# Side-chain changes in a nanobody against spermidine synthase

Target, spermidine synthase from Betaproteobacteria: MATVLARDPPARAAEAATAVTLSEVDGVRYLHFGTEWVQGAMRLALPYRLELEYQQQMMAPLLFVPQPDQVLQLGLGAAALTKFCHRHLRRSRVLAVDIDRTVIRVARQWFALPRDDARLRVVEADAATFVRRAPASTDWLQVDLYDAQARGPVLDDADFYRACRAALRDGGVAAFNLFGRSLRPSLRAIEAAFGRRWLRLPRSAAGNTVVLAFCGAPVEWDTDALQVRAQKMERRFGLPALSWLRGLRSASARRLSLRSGLRMIL

Starting nanobody, numbered sequentially rather than by an antibody scheme: QLQLVESGGGLVQAGGSLRLSCTASGSTGIMGWFRQGPGKEREFVASITPSGSFTYYVDSVKGRFTISRDNAKNTLYLQMNSLKSEDTAVYYCAASTHPESGGPDHWGKGTRVTVSS

This is the structural model for those sequences.
Amino acid sequence: MATVLARDPPARAAEAATAVTLSEVDGVRYLHFGTEWVQGAMRLALPYRLELEYQQQMMAPLLFVPQPDQVLQLGLGAAALTKFCHRHLRRSRVLAVDIDRTVIRVARQWFALPRDDARLRVVEADAATFVRRAPASTDWLQVDLYDAQARGPVLDDADFYRACRAALRDGGVAAFNLFGRSLRPSLRAIEAAFGRRWLRLPRSAAGNTVVLAFCGAPVEWDTDALQVRAQKMERRFGLPALSWLRGLRSASARRLSLRSGLRMIL
Amino acid sequence: QLQLVESGGGLVQAGGSLRLSCTASGSTGIMGWFRQGPGKEREFVASITPSGSFTYYVDSVKGRFTISRDNAKNTLYLQMNSLKSEDTAVYYCAASTHPESGGPDHWGKGTRVTVSS
Repeated sequence: MATVLARDPPARAAEAATAVTLSEVDGVRYLHFGTEWVQGAMRLALPYRLELEYQQQMMAPLLFVPQPDQVLQLGLGAAALTKFCHRHLRRSRVLAVDIDRTVIRVARQWFALPRDDARLRVVEADAATFVRRAPASTDWLQVDLYDAQARGPVLDDADFYRACRAALRDGGVAAFNLFGRSLRPSLRAIEAAFGRRWLRLPRSAAGNTVVLAFCGAPVEWDTDALQVRAQKMERRFGLPALSWLRGLRSASARRLSLRSGLRMIL
Repeated sequence: QLQLVESGGGLVQAGGSLRLSCTASGSTGIMGWFRQGPGKEREFVASITPSGSFTYYVDSVKGRFTISRDNAKNTLYLQMNSLKSEDTAVYYCAASTHPESGGPDHWGKGTRVTVSS
């Protein structure tokens, strides 16, 4: 049973293995997994807005692959990424995967996740099994798989990241939500799978680091075009994409040059 | 940079008690205890809200362990009673500083608790 509470959520009466609780503070509904740490959020008056900073950052693929045909999301949470992509990427099909039937039910009942339709499917499945069976199937892969006990990423080894790369079509991009102050093991595993073809966004105030990883032939990006895309993202969605673009760091920990005409091997 | 320093670990016989402390170098939000037993993954033990009003426990320690905090001293406590050999682990203090954080972003180096049978 899910319980809606203000500020400090109590533990709900447990069913099965999943403890899901809700809280509401200042017009925002929060999702919790058996602790008070935040696993998702929705502003009640604006249910399609990306309320958490890292969720906004998970849309950074718009800078590099602005018109995906297929979006695959591993981890549903409060469905913020799912709803955003379904509402705003109108030529895209969105497939979201979560192992926890209770999370899917809560997302529909309490977080405004719409019914499946021609462009939206939500599947109860194990993310590692699912992605291994889906080679070359997606243009965007968004991975938000955090441990319900707040210990760290659930799937974080090189074999998983290789399966993620294999699931991407040529020219596709993966976005990984990483958390914690020491990212080195996760970044090494991502690098083992993707080589040096990854960028990281600035660390969020809440402690997340979103990493973008690229598949396919190297691409030269025109910095003027990236800035125009970032400006469009700000106007259209209120996303601070210019700030992200200025703060992106390569595998060599260097900022991207924003001078026009640069060739970048990613 | 926020630092967390644990103390109070040691060797204790089954059925005994220990009290762990964790001193933070500054203000924190949510705080908790995690542990890693021999050959096991690190697991959640207990957490406490910034005000101290709500506490959460993994099922295996409910009724035996009590988490508390003293915000004037920036100190977190774990009172561990009725200890079992299964409680043998390195215990880590953990904290987050942002109210919308999805988990701890600061960790102590740990303090070892050994429960002998």

All structures and binding effects described here are computed predictions, not measurements.

## Ile30His/His98Phe

With Ile30His/His98Phe, predicted binding appears greatly diminished. In the starting binder, Ile30 rests against target Glu36 and Trp37, and His98 against target Ala205 and Ala206. The mutant cannot be placed reliably on the target, and neither change can be blamed alone.

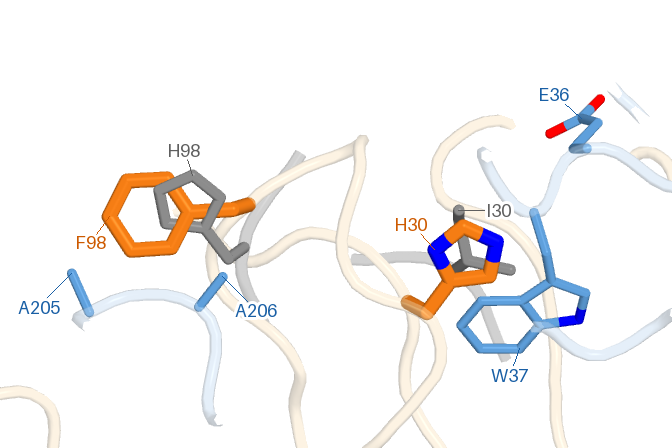
Ile30His/His98Phe beside target Glu36, Trp37, Ala205 and Ala206, with old side chains gray, new ones orange and target residues blue. Dashes in these pictures mark polar contacts in a single prediction; the text counts only contacts that most of the models share.

## Gly103Ser

Compared with the starting design, Gly103Ser is predicted to bind far more weakly. Binder Gly103 only grazes target Trp37, Tyr146, Ala150 and Phe179, and serine leaves the binding geometry uncertain. The loop may need glycine's small size or backbone freedom.

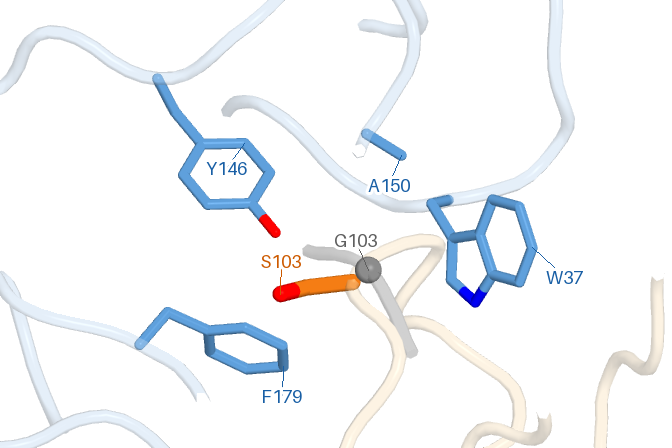
Gly103Ser overlaid on the earlier pose, near target Trp37, Tyr146, Ala150 and Phe179.

## Tyr56Lys/Gly103Tyr

Following Tyr56Lys/Gly103Tyr, computed affinity falls sharply from that of the starting design. The binder gives up an aromatic ring lying against target Thr35 and Glu36, and no dependable complex emerges. Replacing Gly103 again could be enough to explain this, so the lysine's effect is unknown.

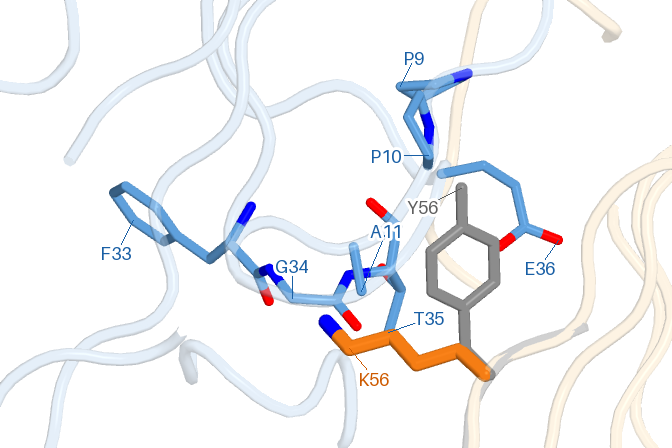
Tyr56Lys overlaid on the earlier pose, near target Gly34, Thr35 and Glu36.

## Pro104Tyr/Asp105Ile

Calculations indicate that Pro104Tyr/Asp105Ile strongly disfavors complex formation. Binder Pro104 sits against target Trp37 and Ala150, while Asp105 skims a patch including target Arg181 and Arg203. The mutant has no convincing placement, perhaps because it loses both proline's rigidity and a negative charge near arginines.

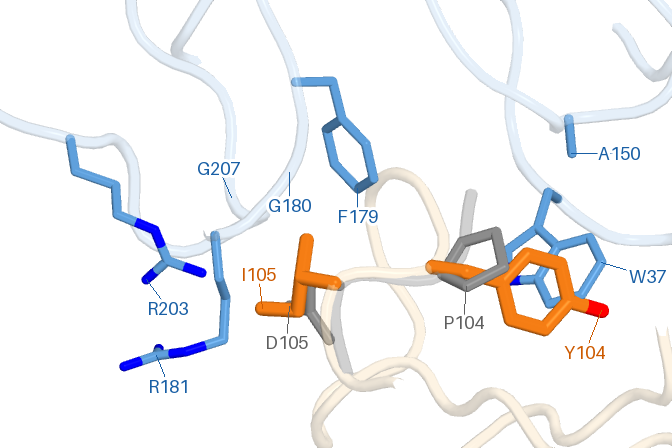
Pro104Tyr/Asp105Ile overlaid on the earlier pose, near target Trp37, Ala150, Arg181 and Arg203.

## Gly102Gln

If the binder acquires Gly102Gln, the complex is expected to be much more stable. Glycine offers only a backbone hydrogen bond to target Gln39. Glutamine keeps it, adds hydrogen bonds to target Tyr54, Asn177 and Asn208, and packs against target Tyr54 and Tyr146. Its amide both donates and accepts hydrogen bonds, which likely suits this polar site. The change is carried forward.

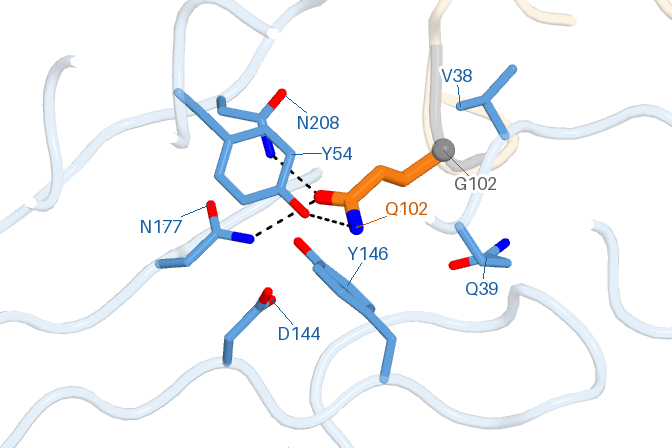
Gly102Gln among target Gln39, Tyr54, Tyr146, Asn177 and Asn208.

## Ser47Asp

With Ser47Asp added, modelled binding appears much diminished. Binder Ser47 touches target Trp37. Aspartate also reaches target Thr35 and Glu36 and hydrogen-bonds to the latter's backbone, but brings two negative charges together. Repulsion probably outweighs the added contacts, and binder Gln102 also loses its packing against target Tyr146.

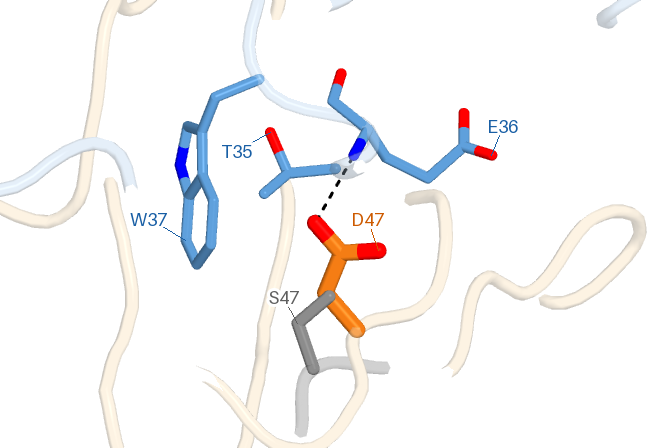
Ser47Asp beside target Thr35, Glu36 and Trp37.

## Ile30Leu

Against the best design so far, Ile30Leu gives weaker predicted binding. Both isomers lie against target Glu36 and Trp37, and binder Ser51 even gains a hydrogen bond to target Asp8. The contacts do not explain the loss, though isoleucine's branching near the backbone may fit better.

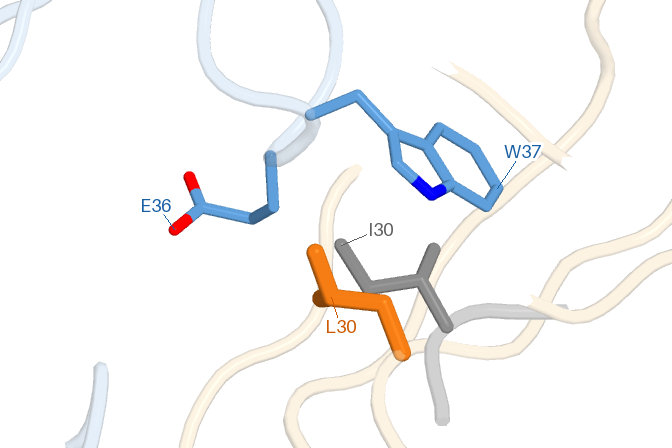
Ile30Leu beside target Glu36 and Trp37.

## Ser101Pro

After Ser101Pro, predicted affinity drops steeply relative to the best design so far. Binder Ser101 makes a backbone-to-backbone hydrogen bond with target Val38 and also bonds to the backbone of target Ala206. Proline has neither an amide hydrogen nor a hydroxyl and constrains the loop, which may be why no reliable pose results.

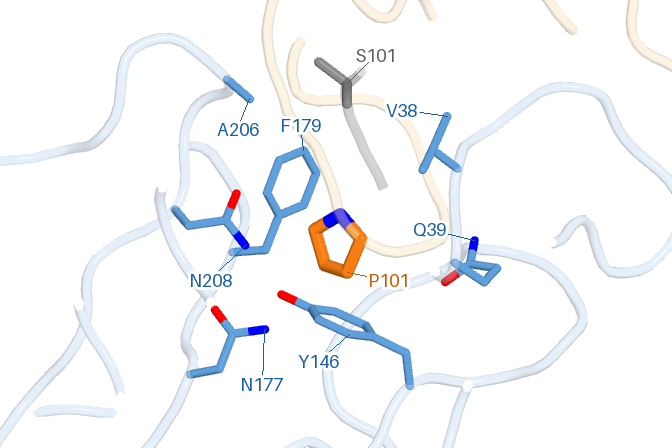
Ser101Pro overlaid on the earlier pose, near target Val38, Gln39 and Ala206.

## Thr49Ser/Pro50Ser

Calculations indicate that Thr49Ser/Pro50Ser favors complex formation. Binder Thr49 presses against target Glu36, whereas serine only brushes it, and position 50 makes no lasting contact either way. Binder Phe54 gains packing against target Glu36, although contacts with target Gln149 and Ala150 are lost elsewhere. A less constrained loop may settle more comfortably, but neither change is isolated. Both are carried forward.

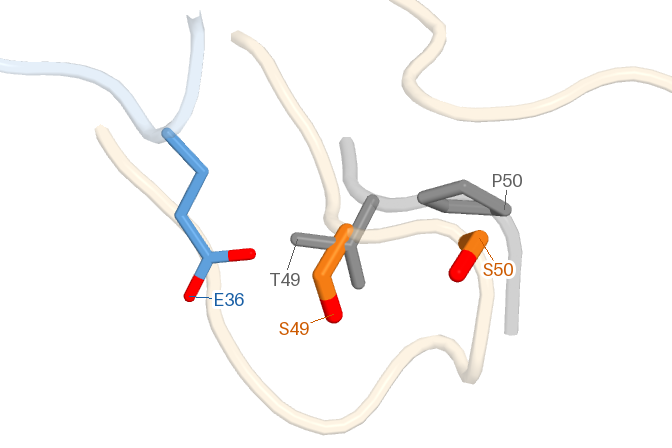
Thr49Ser/Pro50Ser near target Glu36.

## Ile30Phe/Asp105Leu

Should the binder acquire Ile30Phe/Asp105Leu, the modelled complex becomes far less stable. Phenylalanine retains isoleucine's contacts with target Glu36 and Trp37, and leucine meets target Phe179 more fully than aspartate does. However, binder Ser47 and Phe54 lose packing against target Trp37 and Glu36, respectively, and binder Ser101 trades its hydrogen bond to target Ala206 for simple contact. The added bulk may displace its neighbors.

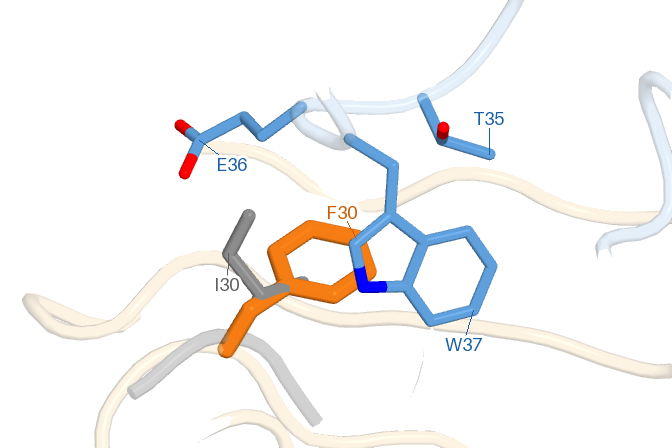
Ile30Phe beside target Thr35, Glu36 and Trp37.

## Phe54Thr

In the presence of Phe54Thr, predicted binding appears enhanced. The binder's ring leans on target Glu36, whereas threonine hydrogen-bonds to it, and a small hydroxyl-bearing residue plausibly suits this acidic neighbor better. Binder Ser47 gains a hydrogen bond to the same glutamate's backbone, and binder Tyr56 gains one to target Thr21, though binder Gln102 loses packing against target Tyr54. The change is carried forward.

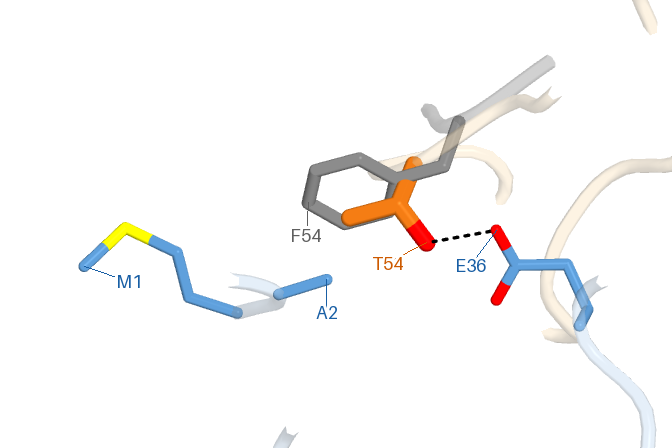
Phe54Thr near target Met1, Ala2 and Glu36.

## Met31Trp/Glu100Trp

Next to the best design so far, Met31Trp/Glu100Trp is computed to bind far more weakly. Binder Met31 grazes target Trp37, but its replacement finds no consistent partner. Binder Glu100 hydrogen-bonds to target Tyr30 and packs against it and Leu52, while tryptophan keeps only the tyrosine packing. The hydrogen bonds from binder Ser47 and Thr54 to target Glu36 also disappear. Either bulky ring could be responsible.

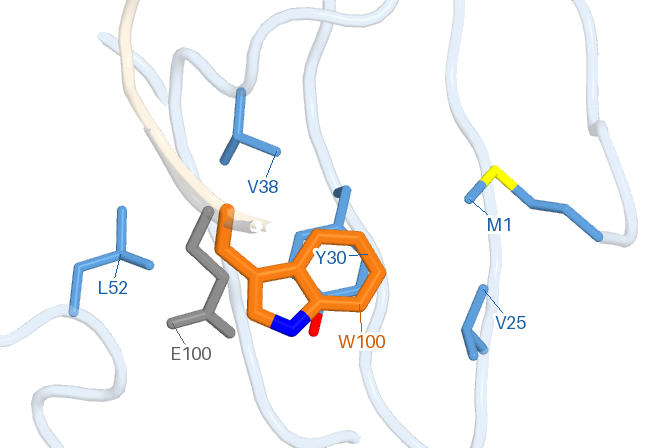
Glu100Trp near target Tyr30, Val38 and Leu52.

## Ile30Phe/His98Ala

Following Ile30Phe/His98Ala, modelled affinity falls far below that of the best design so far. Alanine reaches target Ala206 but loses histidine's contact with target Ala205. Phenylalanine still meets target Glu36 and Trp37, yet binder Ser47 and Thr54 lose their hydrogen bonds to that glutamate. Packing gained elsewhere apparently does not compensate.

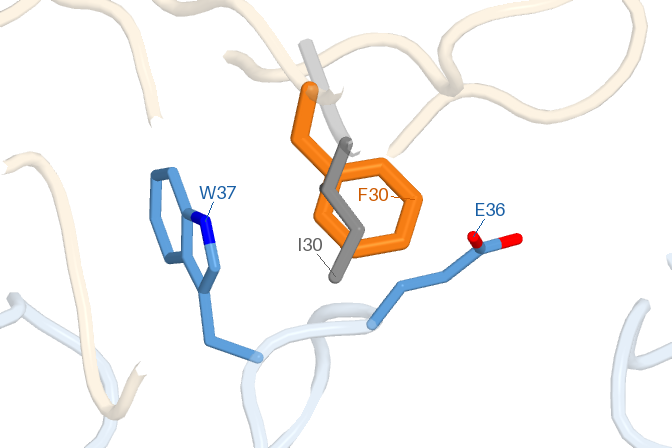
Ile30Phe beside target Glu36 and Trp37.

## Gly103Val

By calculation, Gly103Val strongly disfavors complex formation. Valine packs against target Ala150, Phe179 and Gly180, where glycine makes little contact. Meanwhile binder Gln102, Pro104 and Asp105 lose packing against target Tyr146, Ala150 and Phe179, respectively. Together with the serine and tyrosine mutants, this suggests that a side chain here unseats the surrounding loop.

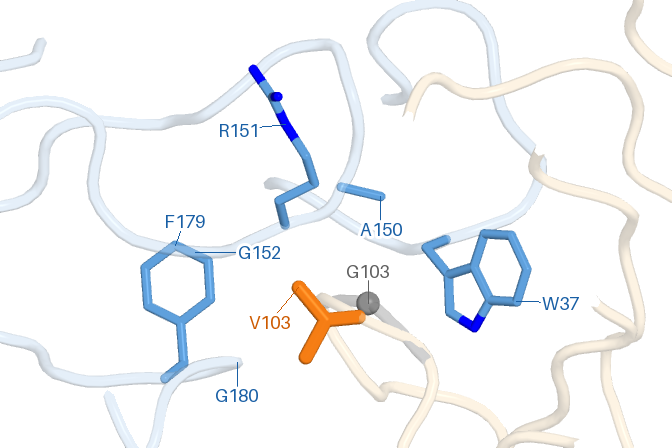
Gly103Val near target Trp37, Ala150, Phe179 and Gly180.

## Ile30Phe

If the binder acquires Ile30Phe alone, the complex is predicted to be much less stable. The ring contacts target Glu36 and Trp37 as isoleucine does. Binder Thr54 gains packing against that glutamate, but binder Ser47 loses its hold on it, and binder Tyr56 stops packing against target Thr21. Phenylalanine therefore probably contributes to both earlier double-mutant losses. With the leucine result, this points to shape mattering beyond hydrophobicity.

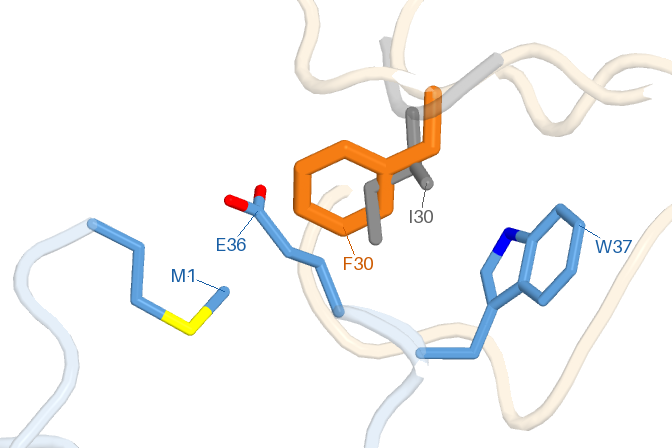
Ile30Phe near target Met1, Glu36 and Trp37.

## Glu100Ser/Ser101Asp

With Glu100Ser/Ser101Asp, computed binding appears greatly diminished. Serine may be too short to replace glutamate against target Tyr30 and Leu52, while aspartate puts a charge where binder Ser101 bonds to the backbone of target Val38 and Ala206. Without a trustworthy pose, both explanations remain tentative.

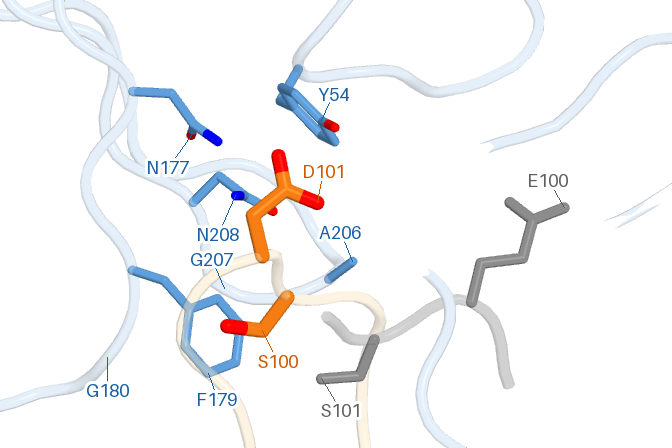
Glu100Ser/Ser101Asp overlaid on the earlier pose, near target Tyr54, Ala206 and Asn208.

## The resulting design

The best design overall carries Thr49Ser/Pro50Ser/Phe54Thr/Gly102Gln. Its interface is confidently modelled, and its predicted binding is far better than that of the starting design.

Its sequence: QLQLVESGGGLVQAGGSLRLSCTASGSTGIMGWFRQGPGKEREFVASISSSGSTTYYVDSVKGRFTISRDNAKNTLYLQMNSLKSEDTAVYYCAASTHPESQGPDHWGKGTRVTVSS

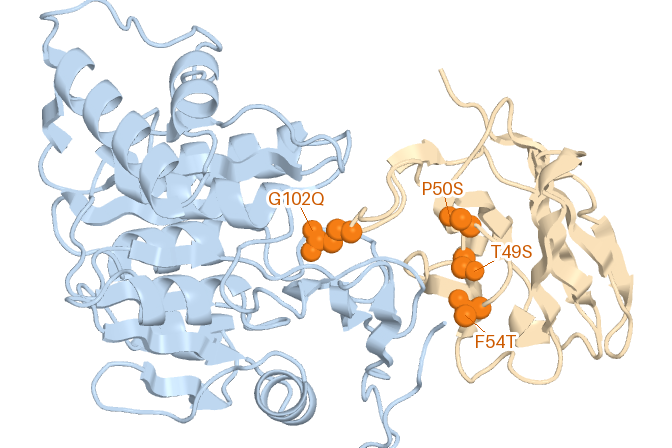
The whole complex, with the target pale blue, the binder pale orange and the Thr49Ser/Pro50Ser/Phe54Thr/Gly102Gln side chains as orange spheres.

## What this target wants from a binder

The predictions favor two main contact regions. In the binder's long loop, position 102 prefers glutamine, whose amide reaches target Gln39, Asn177 and Asn208. Around it, the models favor keeping His98 against target Ala205 and Ala206, Glu100 bonded to target Tyr30, Ser101 bonded to the target backbone, and the compact Gly103 and Pro104.

The other region surrounds target Glu36 and Trp37. Here the predictions favor isoleucine at binder position 30 and small hydroxyl-bearing residues at 47 and 54, with serines at 49 and 50 supported only as a pair. Binder Phe34, Phe44 and Tyr56 supply aromatic packing, and binder Glu41 forms a salt bridge with target Arg151, though none is tested alone.

The models disfavor a side chain at binder position 103, proline at 101, a negative charge at 47, and leucine or phenylalanine at 30. An added contact is not expected to help when it costs neighboring residues their own.